The target is the sulfur reduction protein DsrE from Bacteroidota, possibly a single domain of it: MKKIFLTGAFLLGILLQSSAQQRPYNIVFDLTTSDTATHQRVIRWINGILTSHPDAKIEVVFYGKALDMIVKDKSIVANEVIKLATDKKVTFAACEHAMQVFNISKGQLLNGVTTVPDALYELVIKQAEGYGYIKVTN

The starting binder is an antibody Fv: VH: EVQLQQSGAELVKPGASVKLSCTASGFTLTNSLMHWVKQRPEQGLEWIGRIHAANDLTRYDPKFQGKATITADTSSNSAYLQVSSLTSEDTAVYYCARADVVWVSMDYWGQGTSVTVSS VL: DIQMTQTTSSLSASLGDRVTISCRASQDIEGDINWYQQKPDGTVKLLIYYASKLQSGVPSRFSGSGSGTDYSLTISNLEQEDVATYFCQQFYTDDYTFGGGTKLEIK

The two are predicted to dock like this:
């Protein structure tokens, strides 16, 4: 129970610097489509961001049919997802409620993909943490 | 070093089927998308479809749905195109091509296989 | 279905010329376009990917540009080996389409 106070001290340091400091390039993507051209585009966006801003924090939140991008045997970008996730470049977060709807177990997820209980709550929390929000269309 | 070797020319009768092969060397088929492209005499390039060999996921242009069948055999590092119910409209050169999964660029092409449909 | 239009089907130019080949998409494709060269013997090679990125091994006299619906391929110093047909191709959707091609000849 005694580990939470360290987070408070760090946040106070950030507030004292706010007038002179540029915002970190941190992004949370909201992804719902099964369109594979869109999955490939998200990978291209991530690679471009990491090239220009190597310390950017990037999360992709999956619900709906977007789960196809991160399920074994359904993804055409599986190797790219695995590499980005296991190298800790990107957090790929699958919605557990959506997994139940589509009958997907955690063992079916690509290596390095994590889960969150609820996609909408995760998106709210990341925005509260200062992440920029991008809704991925198509 | 990367090469796509296609099977030889085919002379076939209307109503038959033909199965063309494309064998990869210098890379493993499971790491890419394999495309098939048709070119009729003195005409442009026409996309038929693609396969992700690692999981057998295919996609076809609607006008080839039911006409063309794309398969892959990872043990022989080969992709295949079957064209059924052949007509004179199927007389063409058929290319296979490797595409990068991120940039979707067909960066290596086979030499093409000529198919002639004649009675 | 996204239509890719190359309005110039045939183009004649002199050695050393700067040549521009145009391609128009029926909708915004956000730079999701590739360019291919088909030599007279049928050999097909990738030249430019993602609108402006030069493929490895392709001479730097080739370049790509454009955005939205309008894209071009430029050859800055035409050489005899550039006699070919040039095709654009979109990958914005999974129903990939090619332009009709532009045949380039040397006067």
């Amino acid at each position: 129970m005694k580990k939470i106070f360290l987070t408070g001290a760090f946040l106070l340091g950030i507030l004292l610097q706010s007038s002179a400091q540029q915002r970190p390039y941190n992004i949370v993507f909201d992804l719902t489509t099964s369109d594979t051209a869109t999955h490939q585009r998200v990978i291209r966006w991530i690679n471009g961001i990491l090239t220009s801003h190597p310390d950017a924090k990037i999360e992709v939140v999956f619900y709906g049919k977007a789960l196809d991008m991160i399920v074994k045997d359904k993804s055409i970008v599986a190797n790219e997802v695995i590499k980005l996730a296991t190298d800790k470049k990107v957090t790929f977060a699958a919605c557990e409620h959506a997994m139940q709807v589509f009958n997907i177990s955690k063992g079916q997820l690509l290596n390095g993909v994590t889960t969150v209980p609820d996609a909408l709550y995760e998106l709210v929390i990341k925005q509260a943490e200062g992440y920029g929000y991008i809704k991925v269309t198509n | 070093e990367v090469q796509l070797q296609q099977s030889g020319a085919e002379l076939v009768k209307p109503g038959a089927s033909v199965k063309l092969s494309c064998t990869a060397s210098g890379f493993t088929l499971t790491n890419s998308l394999m495309h098939w492209v048709k070119q009729r005499p003195e005409q442009g390039l026409e996309w038929i479809g693609r396969i992700h060999a690692a999981n057998d996921l295919t996609r076809y242009d609607p006008k080839f749905q039911g006409k063309a069948t794309i398969t892959a055999d990872t043990s022989s590092n080969s992709a295949y195109l079957q064209v059924s119910s052949l007509t004179s409209e199927d007389t063409a050169v058929y290319y296979c091509a490797r595409a990068d999964v991120v940039w979707v660029s067909m960066d290596y092409w086979g030499q093409g296989t000529s198919v002639t449909v004649s009675s | 279905d996204i239509q890719m239009t190359q309005t110039t089907s045939s183009l004649s130019a002199s050695l050393g010329d700067r040549v521009t080949i145009s391609c128009r998409a029926s909708q915004d494709i956000e730079g999701d376009i590739n360019w291919y060269q088909q030599k007279p013997d049928g050999t097909v090679k990738l030249l430019i990917y993602y609108a402006s990125k030069l493929q490895s091994g392709v001479p730097s006299r080739f370049s790509g540009s454009g955005s939205g619906t309008d894209y071009s391929l430029t050859i800055s110093n035409l050489e005899q080996e550039d006699v070919a047909t040039y095709f654009c191709q979109q990958f914005y959707t999974d129903d990939y389409t090619f332009g009709g091609g532009t045949k380039l000849e040397i006067k």

The site spans the target's helical residues T36, A37, Q40, R41, I43, R44, N47 and A78 to E80, along with loop residues D35, K72 to V77 and N138. Binder residues are marked H: (heavy) or L: (light) and numbered sequentially along each chain; unprefixed residues are the target's. All structures and outcomes are computed rather than measured, with effects judged by comparing predicted interfaces. Each step modifies the working design, the best so far.

Step 1. What does H:V102->Y do in CDR-H3, where valine rests against I43, R44 and E80 and hydrogen-bonds to R44 through its backbone?

Result: A large predicted loss, with no reliable placement of the antibody. Tyrosine is probably too bulky for this niche.

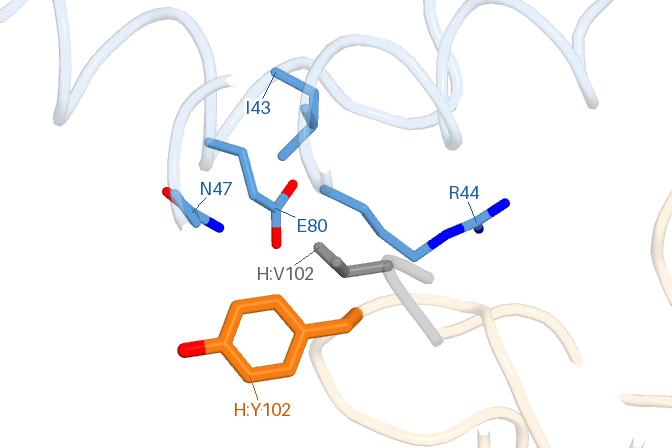
H:V102->Y overlaid on the earlier pose near I43, R44 and E80, with old side chains gray, new ones orange and target residues blue. Here and below, any dashes link polar atoms that lie close in one sampled model; the text follows the consensus of the predictions, so the two can differ.

Step 2. H:L33, in CDR-H1, only grazes Q40. How does H:L33->V fare?

Result: It is inferior by the score. Valine keeps no consistent target contact, so leucine's extra reach may matter.

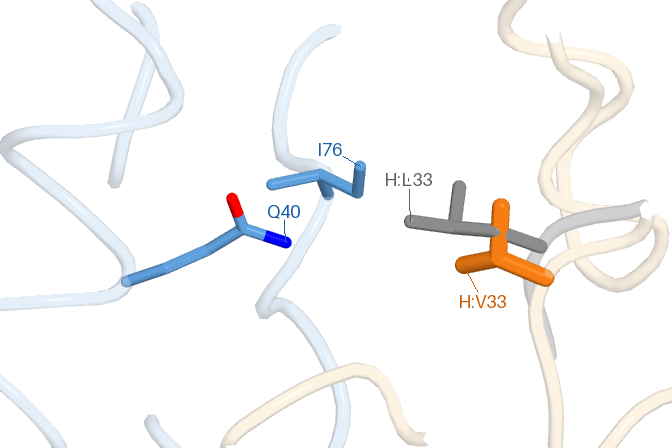
H:L33->V beside Q40 and I76.

Step 3. What follows from L:Y50->D in CDR-L2, where tyrosine brushes R44?

Result: Predicted affinity is essentially unchanged, and the substitution is not kept. Aspartate forms no lasting contact, perhaps being too short to pair with the arginine.

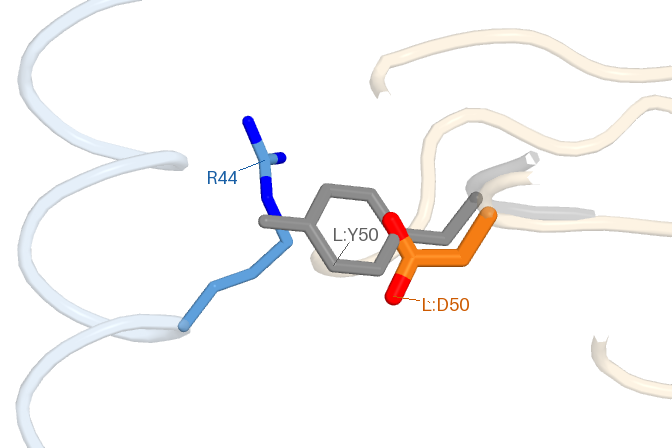
L:Y50->D near R44.

Step 4. What about H:H52->M, H:N55->K and H:V101->K together? In CDR-H2, the histidine lies against I76, while the asparagine touches D73 and hydrogen-bonds to the S75 backbone. The valine's backbone bonds to Q40.

Result: The variant is far less likely to bind, by the model, and its position is uncertain. Added positive charge may suit this arginine- and lysine-bearing site poorly, but no single substitution can be blamed.

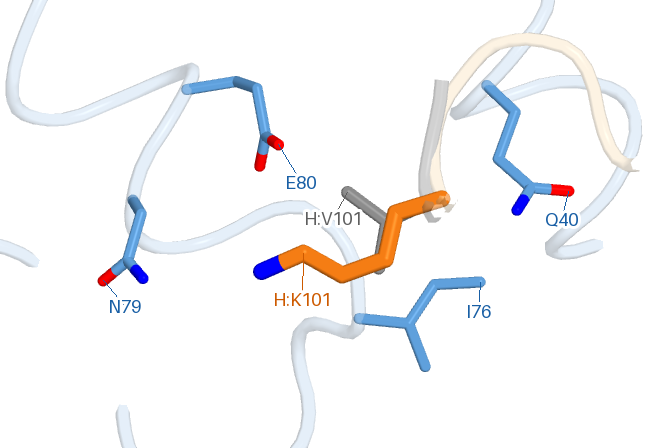
H:V101->K among Q40, I76, N79 and E80.

Step 5. L:D94, in CDR-L3, hydrogen-bonds to T36 and the A37 backbone while sitting near the similarly charged D35. What does L:D94->L bring?

Result: Predicted affinity is much lower, and no dependable pose emerges. Leucine removes the like charge, but its side chain cannot hydrogen-bond, which this polar spot probably requires.

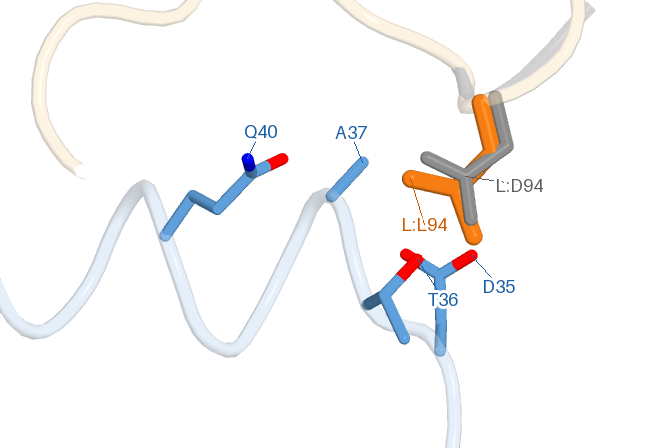
L:D94->L overlaid on the earlier pose near D35, T36 and A37.

Step 6. How does H:V104->A affect CDR-H3, where valine presses against Q40?

Result: A predicted gain, and this becomes the working design. Alanine only skims Q40, while L:D94 adds a hydrogen bond to the T36 backbone. The smaller side chain may let the neighboring loops settle closer.

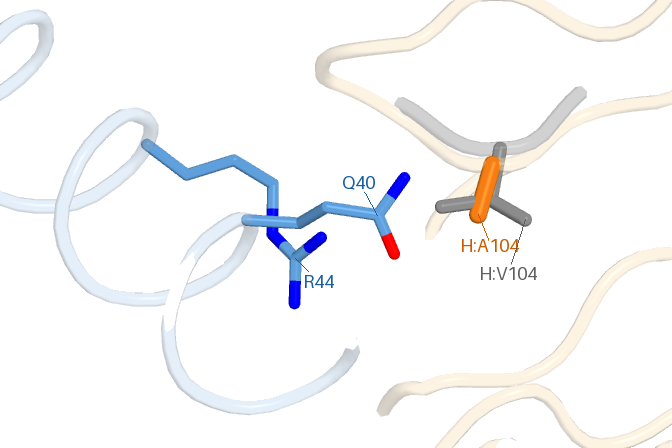
H:V104->A beside Q40 and R44.

Step 7. What happens with H:L33->K, H:L57->I and L:D94->S? H:L33 now grazes Q40 and I76, H:L57 leans on K74, and L:D94 nestles against and hydrogen-bonds to T36 and A37, close to D35.

Result: The combination is far inferior by the score and cannot be placed reliably. Lysine near the hydrophobic I76 could be costly, though this step cannot separate the substitutions.

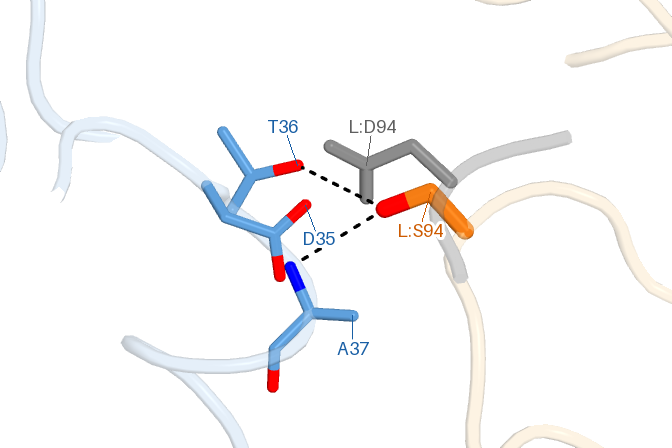
L:D94->S near D35, T36 and A37.

Step 8. The ring of H:H52 rests on I76. What is the effect of H:H52->V?

Result: Predicted affinity is lower. Valine still meets I76, and H:V101 and L:D94 gain contact with V77 and D35, respectively. The contacts do not explain the loss, though a flat ring may fit better here.

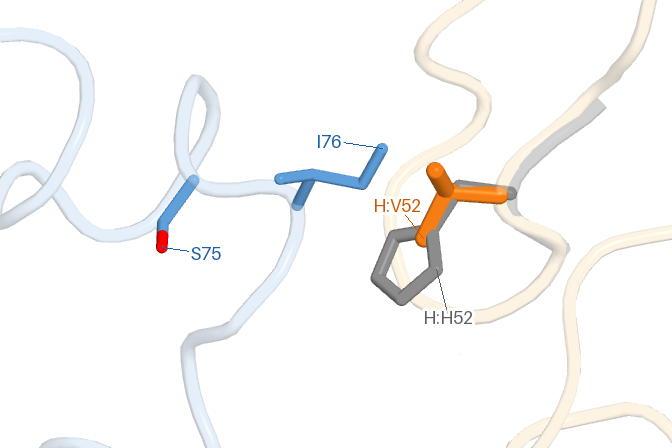
H:H52->V beside S75 and I76.

Step 9. How does L:F91->W perform in CDR-L3, where phenylalanine lies against R44?

Result: The model finds binding much less likely. Tryptophan still touches R44, L:Y50 now packs against and hydrogen-bonds to that arginine, and H:N55 bonds to the D73 backbone. However, the H:V102 backbone loses its bond to R44, suggesting that the larger ring disturbs an important arrangement.

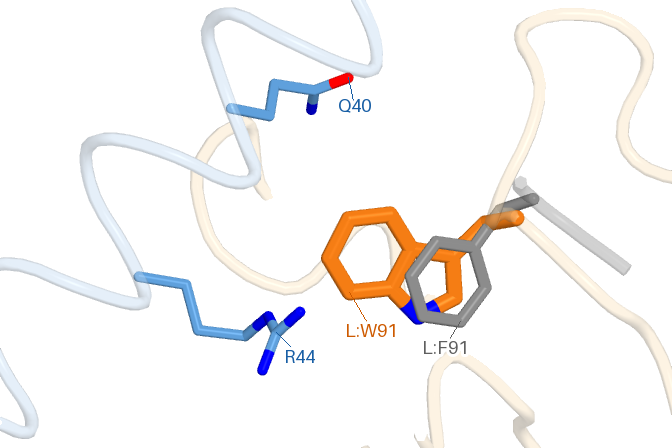
L:F91->W next to Q40 and R44.

Step 10. What does H:L33->V do with H:A104 in place and the leucine lightly touching Q40 and I76?

Result: Again a predicted loss. This time valine sits against I76 and H:V101 reaches V77, so the contacts offer no clear cause. Leucine's shape may support the surrounding loops.

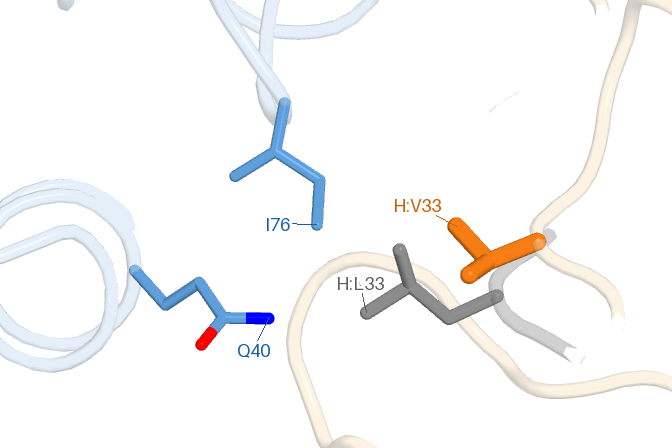
H:L33->V with Q40 and I76.

Step 11. H:N31, in CDR-H1, hydrogen-bonds to N79. What comes of H:N31->K?

Result: The variant is about level by the score and is not retained. Lysine has no persistent target partner, so the original bond seems to contribute little.

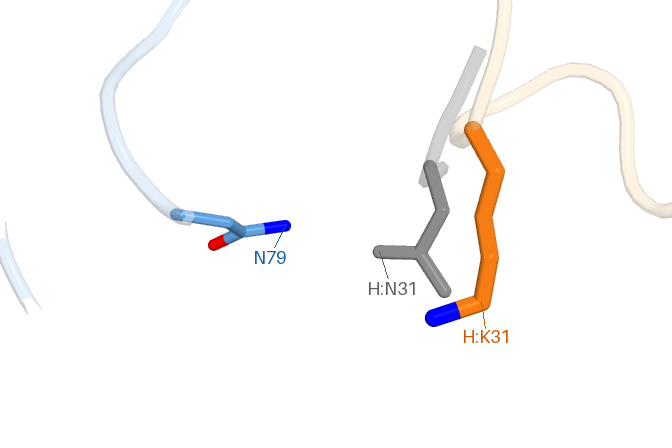
H:N31->K near N79.

Step 12. How does CDR-H3 respond to H:V101->F, H:V102->Y and H:A104->T? H:V101 bonds to Q40 through its backbone, H:V102 fits among I43, R44 and E80, and H:A104 skims Q40.

Result: Predicted affinity falls sharply, with no trustworthy pose. Every substitution adds bulk, probably crowding the loop, and H:V102->Y alone already gives a large loss in step 1.

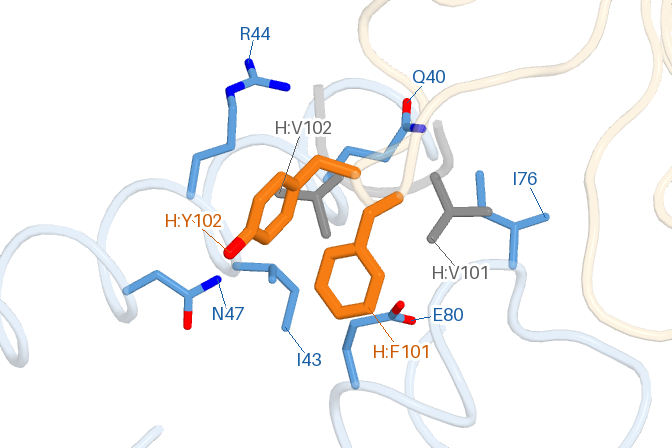
H:V101->F and H:V102->Y overlaid on the earlier pose near Q40, I43, R44, I76 and E80.

Step 13. What of H:W103->V, L:T93->L and L:D94->N? The CDR-H3 tryptophan lies against R44, the threonine brushes A37, and the aspartate hydrogen-bonds to T36 and A37.

Result: A large predicted loss. H:V103 scarcely reaches R44, and L:L93 grazes A37 and N138. L:N94 bonds to D35 and touches A37 but lacks the earlier hydrogen bonds. Losing either those bonds or the ring against R44 could be responsible.

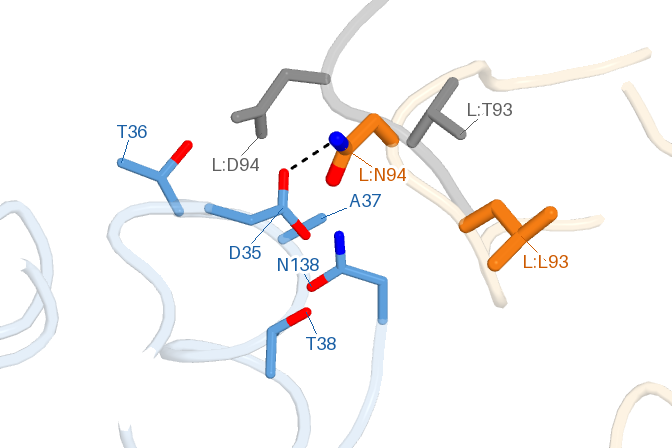
L:D94->N and L:T93->L near D35, T36, A37 and N138.

Step 14. What do H:H52->N, L:D32->M and L:T93->S do together? The histidine rests on I76, the CDR-L1 aspartate forms salt bridges with R41 and R44, and the threonine brushes A37.

Result: By the model, this variant is far less likely to bind. H:N52 bonds to the I76 backbone and L:S93 still brushes A37, while L:M32 lies against R41 with no salt bridge. Heavy-chain contacts also shift, including loss of the bond from H:R50 to T36. The missing negative charge is a plausible cause, though it is not tested alone.

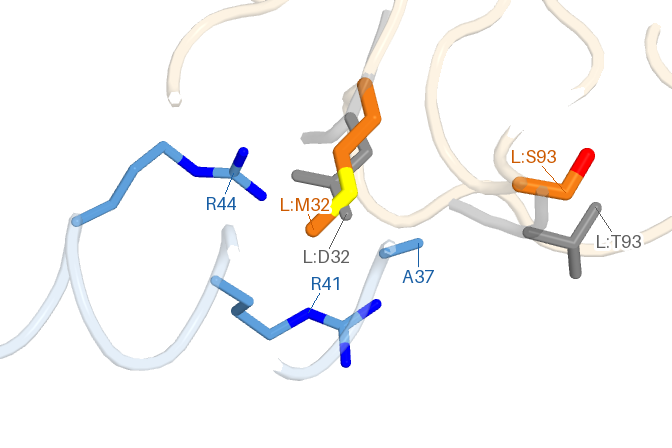
L:D32->M and L:T93->S near A37, R41 and R44.

Step 15. How do H:H52->F, H:L57->V and L:D32->E fare? The original residues touch I76, lean on K74, and pair with R41 and R44, respectively.

Result: The variant is superior by the score, and all three substitutions are carried forward. H:F52 covers S75 and I76, H:V57 stays against K74, and L:E32 keeps the salt bridges while also packing against R41. H:N31 gains contacts with N79 and E80, and H:R50 with I76. A nonpolar ring and a longer acid may each fit better, but their contributions cannot be separated.

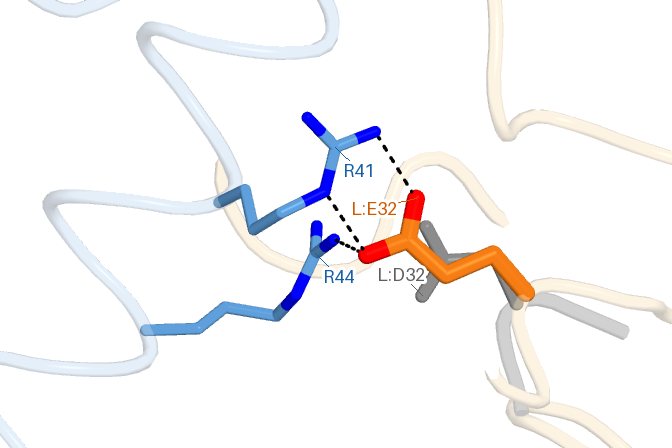
L:D32->E beside R41 and R44.

Step 16. What does L:D94->S do on its own, replacing the aspartate that bonds to T36 and A37 next to D35?

Result: Predicted affinity is higher, and the substitution joins the working design. Serine preserves the hydrogen bonds to T36 and A37 and also bonds to D35, apparently turning a repulsion into an attraction. The loss in step 7 therefore probably reflects the accompanying substitutions or the different background.

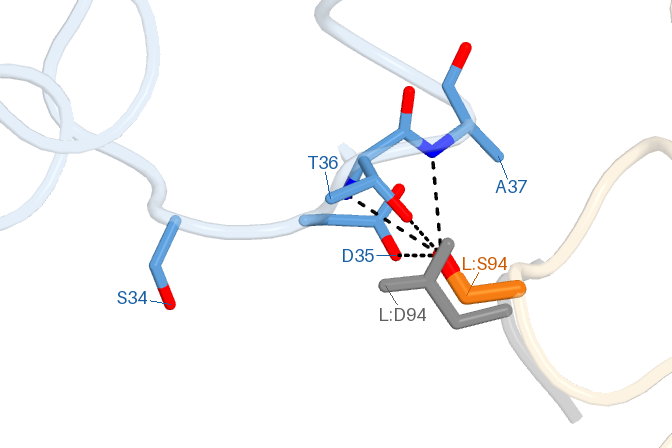
L:D94->S beside S34, D35, T36 and A37.

The best design carries H:H52->F, H:L57->V, H:V104->A, L:D32->E and L:D94->S. It is far superior to the start by the score, and its interface is predicted with confidence.

Its sequence is: VH: EVQLQQSGAELVKPGASVKLSCTASGFTLTNSLMHWVKQRPEQGLEWIGRIFAANDVTRYDPKFQGKATITADTSSNSAYLQVSSLTSEDTAVYYCARADVVWASMDYWGQGTSVTVSS VL: DIQMTQTTSSLSASLGDRVTISCRASQDIEGEINWYQQKPDGTVKLLIYYASKLQSGVPSRFSGSGSGTDYSLTISNLEQEDVATYFCQQFYTSDYTFGGGTKLEIK

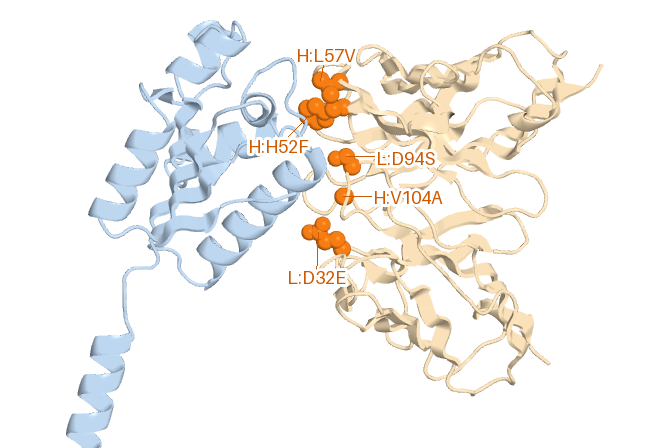
The final complex, with the target pale blue, the binder pale orange and side chains that differ from the start as orange spheres.

What does this target want from a binder? Around R41 and R44, the predictions favor an acid at L:32 and the aromatic contacts of L:F91, L:Y92 and H:W103. They favor a compact CDR-H3, with valine at H:102, backbone bonds from H:101 to Q40 and H:102 to R44, and alanine at H:104. Near I76, they favor leucine at H:33 and a ring at H:52, supported by H:R50, H:N55 and H:V57, although the phenylalanine, like H:V57 and L:E32, is only tested in combination. Beside D35, T36 and A37, they favor a small, neutral hydrogen-bonding side chain at L:94.

The predictions disfavor larger rings at H:102 or L:91, valine at H:33 or H:52, and leucine at L:94. Removing the acid at L:32 also looks risky, while the substitutions tried at H:31 and L:50 make little computed difference.